# Nanobody mutations against a Nocardioides PH domain

The target is a PH (Pleckstrin Homology) domain-containing protein from Nocardioides.

Target sequence: MPNMSSTSWDKTASLYDGPRAVGGRLHVTPDQRLQFRPHGFDRALGGRTLDIGLDTTTRLSRTKRTWFAPRRHVLVETADGTRARPLVNGAADLIERLAGAARTAGANPDVDNH

Starting nanobody, numbered sequentially along the chain: EVQLVESGGGLVQPGGSLRLSCAASGFTFRYYLMSWVRQAPGKGLEWVSYIDGSGDITNYADSVKGRFTISRDNSKNTLYLQMNSLRAEDTASYYCARVNVRKGTFDVWGQGTLVTVSS

Computed backbone of the complex, before any changes:
Amino acid sequence: MPNMSSTSWDKTASLYDGPRAVGGRLHVTPDQRLQFRPHGFDRALGGRTLDIGLDTTTRLSRTKRTWFAPRRHVLVETADGTRARPLVNGAADLIERLAGAARTAGANPDVDNH
Amino acid sequence: EVQLVESGGGLVQPGGSLRLSCAASGFTFRYYLMSWVRQAPGKGLEWVSYIDGSGDITNYADSVKGRFTISRDNSKNTLYLQMNSLRAEDTASYYCARVNVRKGTFDVWGQGTLVTVSS
Repeated sequence: MPNMSSTSWDKTASLYDGPRAVGGRLHVTPDQRLQFRPHGFDRALGGRTLDIGLDTTTRLSRTKRTWFAPRRHVLVETADGTRARPLVNGAADLIERLAGAARTAGANPDVDNH
Repeated sequence: EVQLVESGGGLVQPGGSLRLSCAASGFTFRYYLMSWVRQAPGKGLEWVSYIDGSGDITNYADSVKGRFTISRDNSKNTLYLQMNSLRAEDTASYYCARVNVRKGTFDVWGQGTLVTVSS
């Protein structure tokens, strides 16, 4: 029997990549990594993927709605300066899930879920 | 050439329904958030709704929530707006717009389609 998947949950998301937002799946693994894979394996966009150890998370925030900007993207900031912007349904719930996973991994991120 | 072309506007009675379409060309449609924006006669622009590239993530202005549904068909490069329970205040020119998420702006616009809700 093959090894069990390392994914503990997943969620449909779009990851911001320049002016575009690439659709795919966002995963939190049992070892507290945040991963993103584009739909359909379409790598023509440069195959934007994400693989962040949540132990490195310094801040989690949700953007406020602006006149023209998507309301629901989450900003994940890490100690090495990475800034990832997944757009999701249920951004407030995602922030709480990520904060929990980061704390389990030993981080203490600043959380702004307003 | 990047183009957005709206269609489906017209005259409809209050309480009625209408479906708008927006045909996109000249860019990789599935990679862009798309939006509907409207302008009532003599008023400014009002954002209505957006949808992400895969069609899974949507958001609506409070004024249309529960009555309007945004959708897309990436195989046809087409964005849709289903408008139900229409009211006089929904009277406007409706524009399809491509979102530039880096700038937080709309970088391509259609020419609009007029919706008139009137007895």

All structures and outcomes here are computed predictions about the binding interface, not measurements.

## CDR2 and its neighboring loops

Does S54Y compromise binding? The binder's S54, in CDR2, only grazes target G23 and H39.

Prediction: It doesn't; it strengthens it. Y54 lies against G23 and H39 and hydrogen-bonds to target D42. The ring probably covers surface that serine is too short to reach. This variant becomes the baseline.

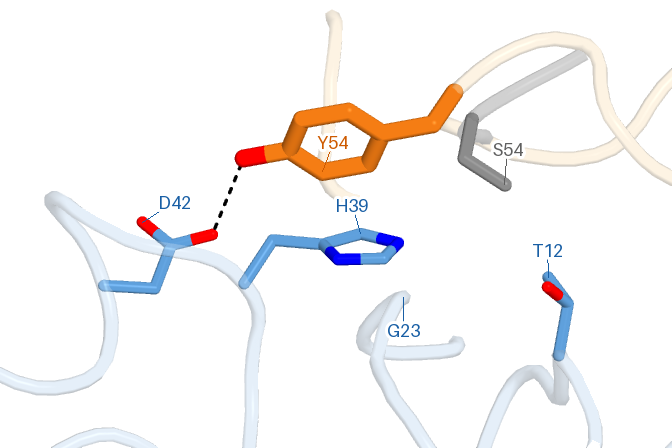
S54Y near target G23, H39 and D42, with the old side chain gray, the new one orange and target residues blue. Throughout, dashed lines are the polar contacts of just the one model drawn; a bond that most other predictions lack is treated as absent in the text.

Is the V99D variant a poorer binder than the baseline? V99, in CDR3, makes marginal contact with target P19.

Prediction: No, an equivalent binder. D99 forms a salt bridge with target R71, and binder Y50 gains contact with R71 and target L87. The cost of stripping water from the charges may offset their attraction. The baseline stays.

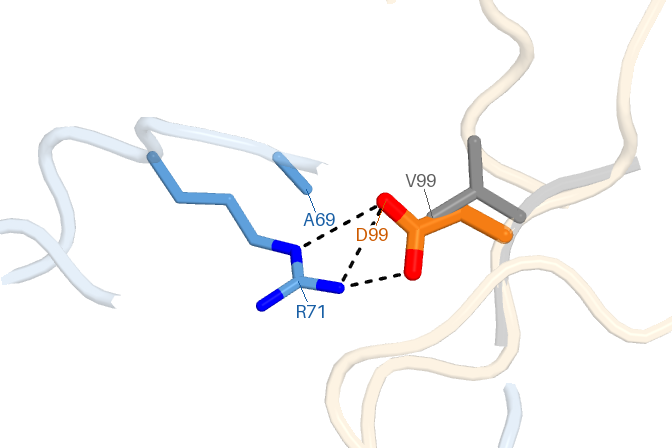
V99D with target A69 and R71.

Is the I57R variant worth synthesizing for tighter binding? I57, in CDR2, rests against target A13, L87, V88 and N89.

Prediction: No, it probably binds worse. R57 keeps those contacts, hydrogen-bonds to the target's T12 backbone and meets target R71, while binder L33 loses L87. Bringing two arginines together may be costly in this setting. The mutation is set aside.

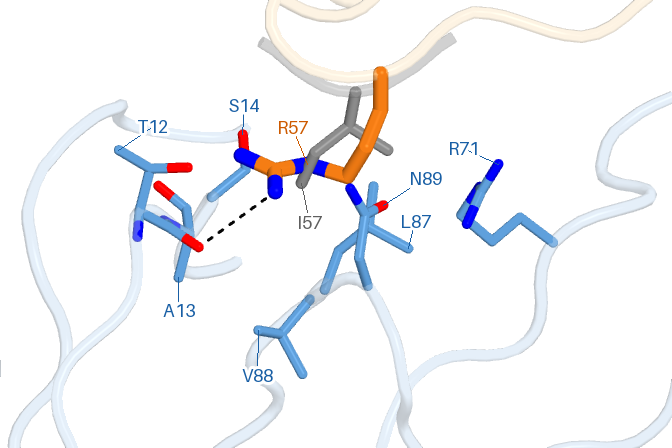
I57R among target T12, A13, R71 and L87 to N89.

Is Y32F harmful or helpful to the complex? Y32, in CDR1, leans on target P19 and R20.

Prediction: Neither; it is roughly neutral. F32 touches the same residues, suggesting that the ring makes the contact and the hydroxyl adds little. The baseline keeps Y32.

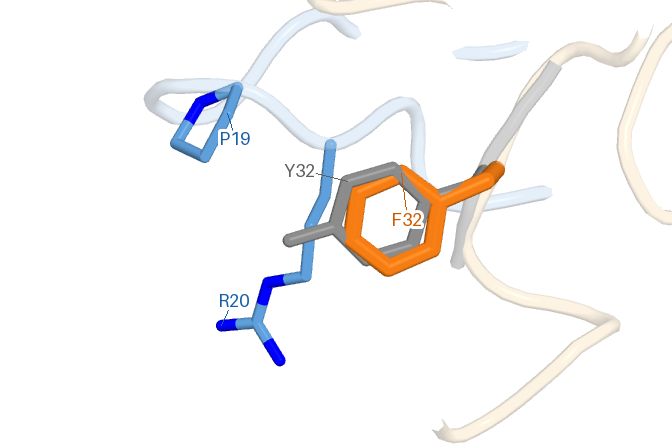
Y32F beside target P19 and R20.

What happens to binding with I57R, R102E and G104E together? I57 contacts target A13 and L87 to N89. In CDR3, R102 touches target G18 and P19, and G104 skims target R71.

Prediction: It is roughly unchanged. R57 adds hydrogen bonds to target T12 and the L87 backbone, E102 retains only G18, and E104 meets target F68. Since I57R alone is unfavorable, the glutamates appear to compensate, perhaps by offsetting its charge. The baseline does not change.

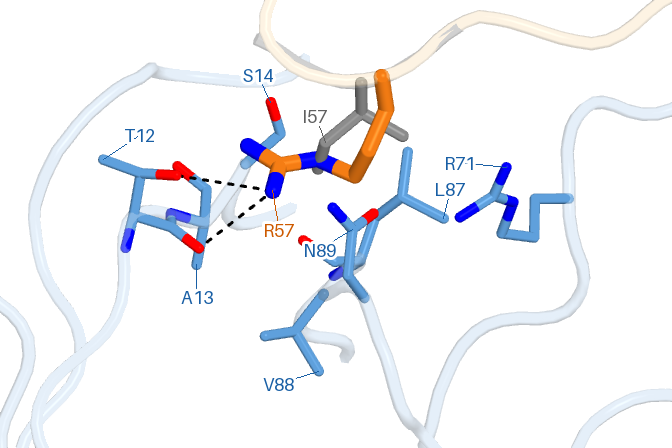
I57R with target T12, A13 and L87 to N89.

## CDR1 and CDR3 along the target's Y16 to A21 stretch

Do Y31V, D52I and V101F together reduce affinity? Y31, in CDR1, contacts target R20 and D42 and pairs backbones with A21. D52, in CDR2, hydrogen-bonds to target S14. V101, in CDR3, sits against target Y16, P19 and R20, pairing backbones with P19.

Prediction: Yes, sharply, and no reliable binding arrangement emerges. Losing the Y31 ring, removing the D52 hydrogen bond or crowding position 101 could each be responsible. None of the mutations is kept.

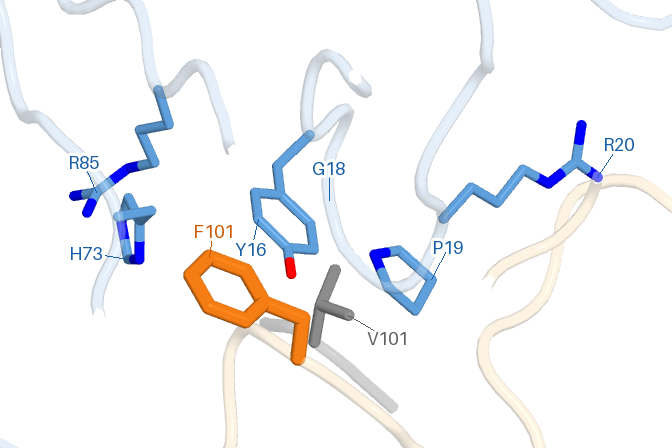
V101F with target Y16, P19 and R20.

Does combining N100R and V101I compromise binding? Both CDR3 residues touch target P19, and V101 also contacts Y16 and R20 and hydrogen-bonds to the P19 backbone.

Prediction: Yes, severely. R100 finds no stable partner, and I101 touches target Y16 and H73 but loses the backbone bond. Binder R102 ends up near the like charge of target R85. The loop seems to slip out of position, though neither mutation can be singled out. The baseline stands.

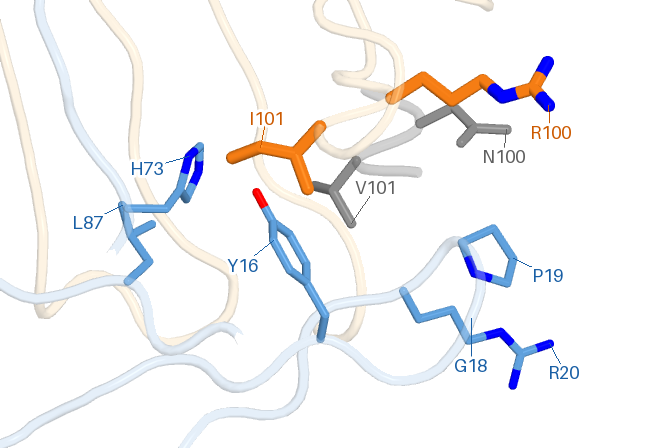
N100R and V101I near target Y16, P19 and H73.

Is the I57R, V99D, G104E variant a poorer binder than the baseline? I57 lies against target A13 and L87 to N89, while V99 and G104 just brush target P19 and R71, respectively.

Prediction: No, it is a better binder. R57 keeps the isoleucine's contacts and hydrogen-bonds to the target's T12 backbone, with no R71 contact. D99 forms salt bridges with target R65 and R71, and E104 grazes R65 and W67. Neither I57R nor V99D helps alone, so the gain may depend on the combination, with the acids complementing a basic patch. All three mutations enter the baseline.

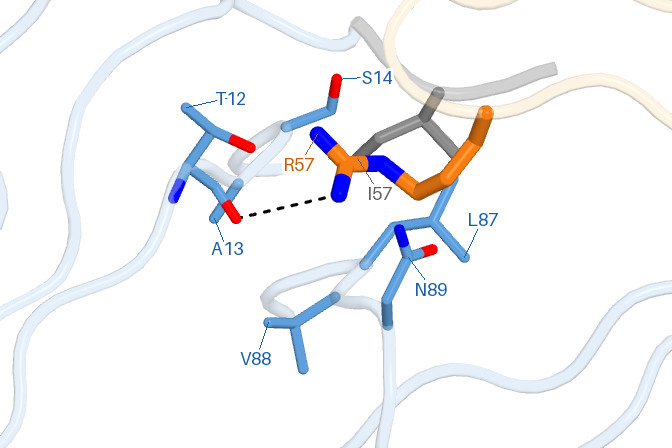
I57R against target T12, A13 and L87 to N89.

Is the L33R, D99I, N100D variant worth making for tighter binding? L33, in CDR1, touches target A21 and R71. D99 pairs with target R65 and R71, and N100 contacts target P19.

Prediction: No, it probably binds far worse, and its placement on the target is uncertain. Adding a positive charge beside R71 while removing its acidic partner is a plausible cause, although N100D may contribute. The variant is dropped.

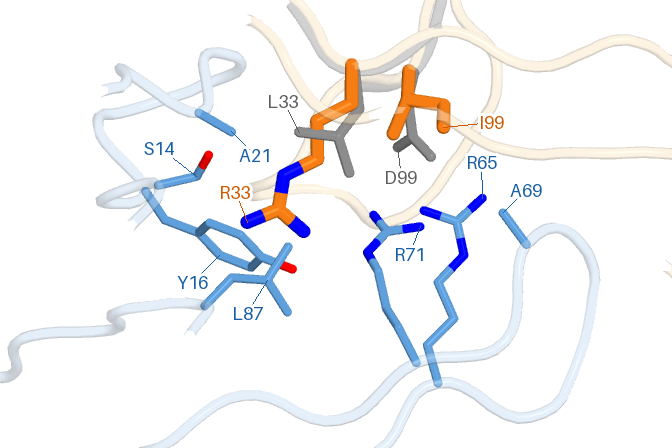
L33R and D99I near target A21, R65 and R71, with the variant laid onto the earlier design's pose.

Are Y31I, V101A and F106S together harmful or helpful? Y31 contacts target R20 and V22 and pairs backbones with A21. V101 meets target Y16 and P19, and F106, in CDR3, rests on target F68.

Prediction: Very harmful, with no dependable model of the complex. Each mutation shrinks a side chain that covers target surface, so the combined loss of packing may be too great. The baseline is retained.

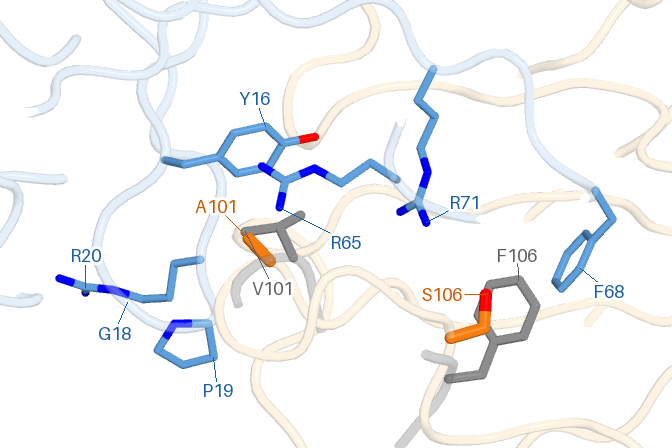
V101A and F106S with target Y16, P19 and F68.

## The CDR2 tip and the CDR3 flank

What happens to binding with Y54P? Y54 covers target G23 and H39.

Prediction: It becomes much weaker, and the nanobody has no well-defined position on the target. Proline removes the aromatic ring and restricts the backbone. Because serine is tolerated here in the starting design, distortion of the CDR2 turn probably matters beyond the lost ring. Y54 stays.

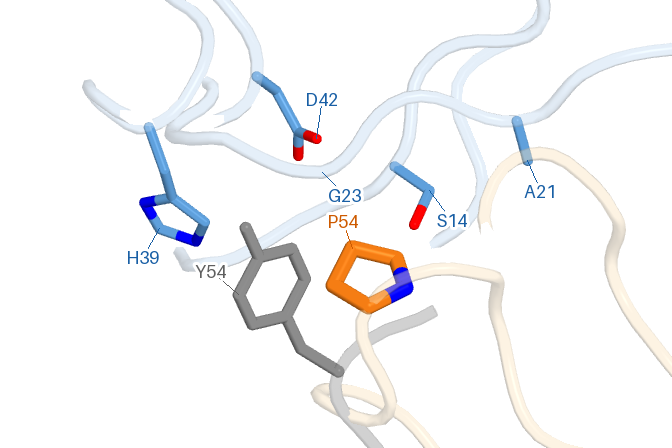
Y54P near target G23 and H39.

Do R102E and F106P together reduce affinity? R102 touches target G18 and P19, and F106 contacts target F68.

Prediction: No, they raise it. E102 keeps G18, and P106 keeps F68. Binder S35 and framework V37 now also reach F68, and binder N59 hydrogen-bonds to the target's P70 backbone, although D99 loses its R65 salt bridge. The smaller proline may let F68 settle closer, and glutamate may suit the arginine-rich surroundings, but their shares cannot be separated. Both join the baseline.

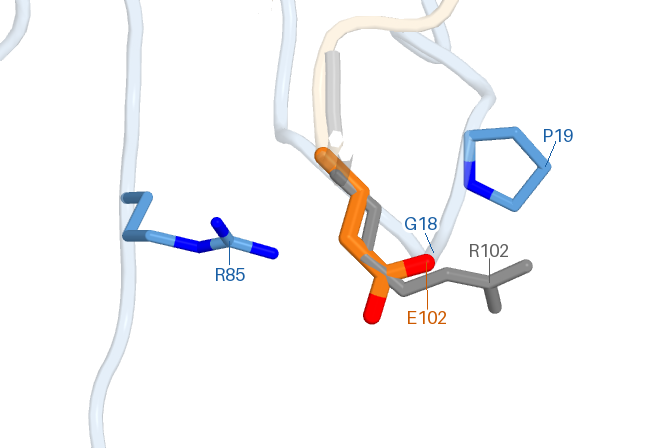
R102E with target G18, P19 and R85.

## Around Y50 and the target's A69 to R71 loop

Does the combination of Y50W, N100W and E104N compromise binding? Y50, in CDR2, lies against target A69 and R71. N100 touches target P19, and E104 touches target T66.

Prediction: Yes, heavily, and no credible docked structure results. The tryptophans may be too bulky for these sites, and E104N removes a negative charge near a basic loop. The baseline remains as it is.

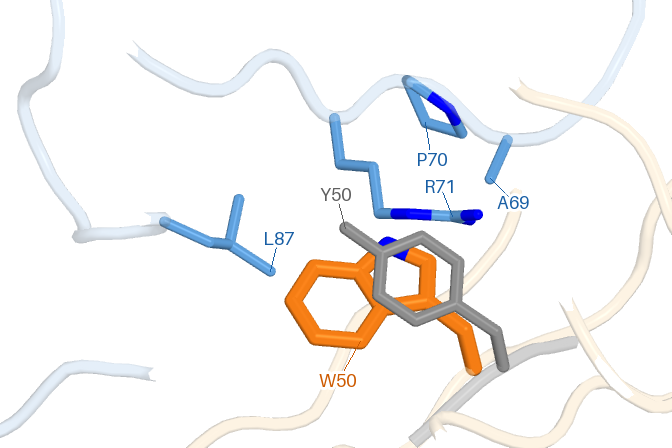
Y50W near target A69, P70 and R71.

Is the R30K, Y50V, R57A variant a poorer binder than the baseline? R30, in CDR1, hardly reaches target A21. Y50 contacts target A69 and R71, while R57 spans target A13 and L87 to N89 and hydrogen-bonds to the T12 backbone.

Prediction: Yes, a far poorer binder. K30 stays peripheral, V50 has no consistent contact, and A57 only brushes N89. Binder E104 also loses target T66. Shortening the side chains at 50 and 57 is the likeliest cause, since much of their contact disappears. The variant is discarded.

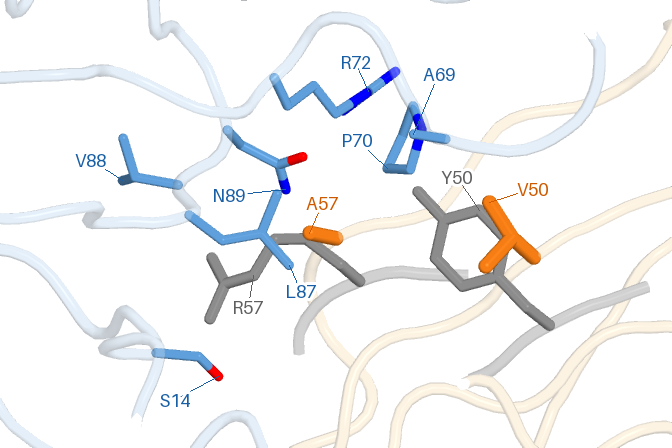
R57A and Y50V with target A69, P70 and L87 to N89.

Is the R57L, N100D variant worth synthesizing for tighter binding? R57 bonds to the target's T12 backbone and contacts A13 and L87 to N89, while N100 sits against target P19.

Prediction: No, it probably binds worse. L57 touches T12, A13 and L87 but loses the hydrogen bond, V88 and N89. D100 still meets P19. Binder Y31, Y54 and N59 also lose contacts, suggesting a wider shift that either mutation could cause. Neither is carried forward.

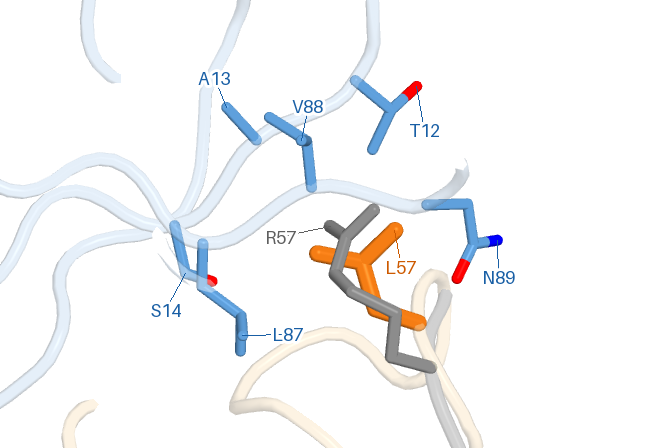
R57L with target T12, A13 and L87 to N89.

Are Y32Q, Y50G and D56H together harmful or helpful? Y32 contacts target P19 and R20, Y50 contacts target A69 and R71, and D56, in CDR2, touches target T12.

Prediction: Strongly harmful, leaving the binding geometry unresolved. Removing the aromatic rings at 32 and 50 probably costs important packing, though D56H may also play a part. The baseline is unchanged.

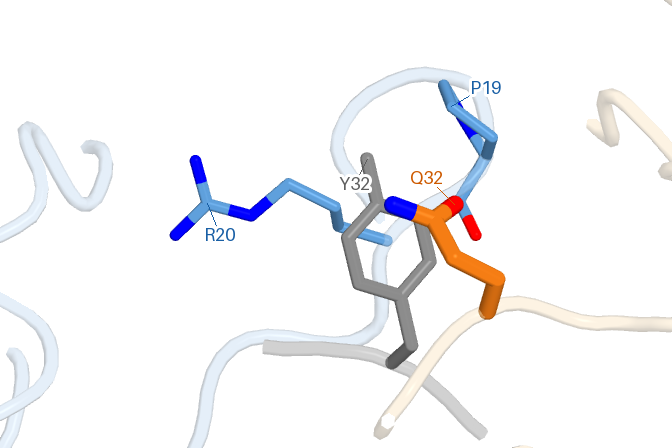
Y32Q beside target P19 and R20.

## What the target wants from a binder

The best design carries S54Y, I57R, V99D, R102E, G104E and F106P. It has a confidently modelled interface and is predicted to bind far better than the starting nanobody.

Its sequence: EVQLVESGGGLVQPGGSLRLSCAASGFTFRYYLMSWVRQAPGKGLEWVSYIDGYGDRTNYADSVKGRFTISRDNSKNTLYLQMNSLRAEDTASYYCARDNVEKETPDVWGQGTLVTVSS

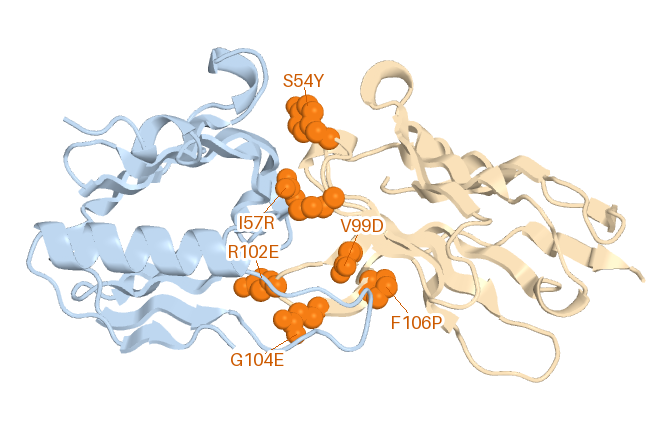
The whole final complex, with the target pale blue, the binder pale orange and side chains that differ from the start as orange spheres.

The predictions favor tyrosine at binder position 54, covering target G23 and H39, the only mutation that helps when made alone. They also favor keeping Y31 and V101, whose backbones pair with target A21 and P19, along with D52 bonded to target S14, N100 against target P19, and Y50 against target A69 and R71. Support for these five comes from their contacts and from variants with several mutations. At position 32, tyrosine and phenylalanine serve about equally.

An acidic CDR3 appears to suit this basic surface, with D99 pairing with target R71 and glutamates at 102 and 104. R57, reaching from target T12 to N89, is favored only alongside such acids. P106, introduced with E102, goes with closer packing of binder S35 and V37 around target F68.

The predictions argue against proline at 54 and against combinations that put positive charge at 33 or 100, resize V101, or replace Y31 or Y50.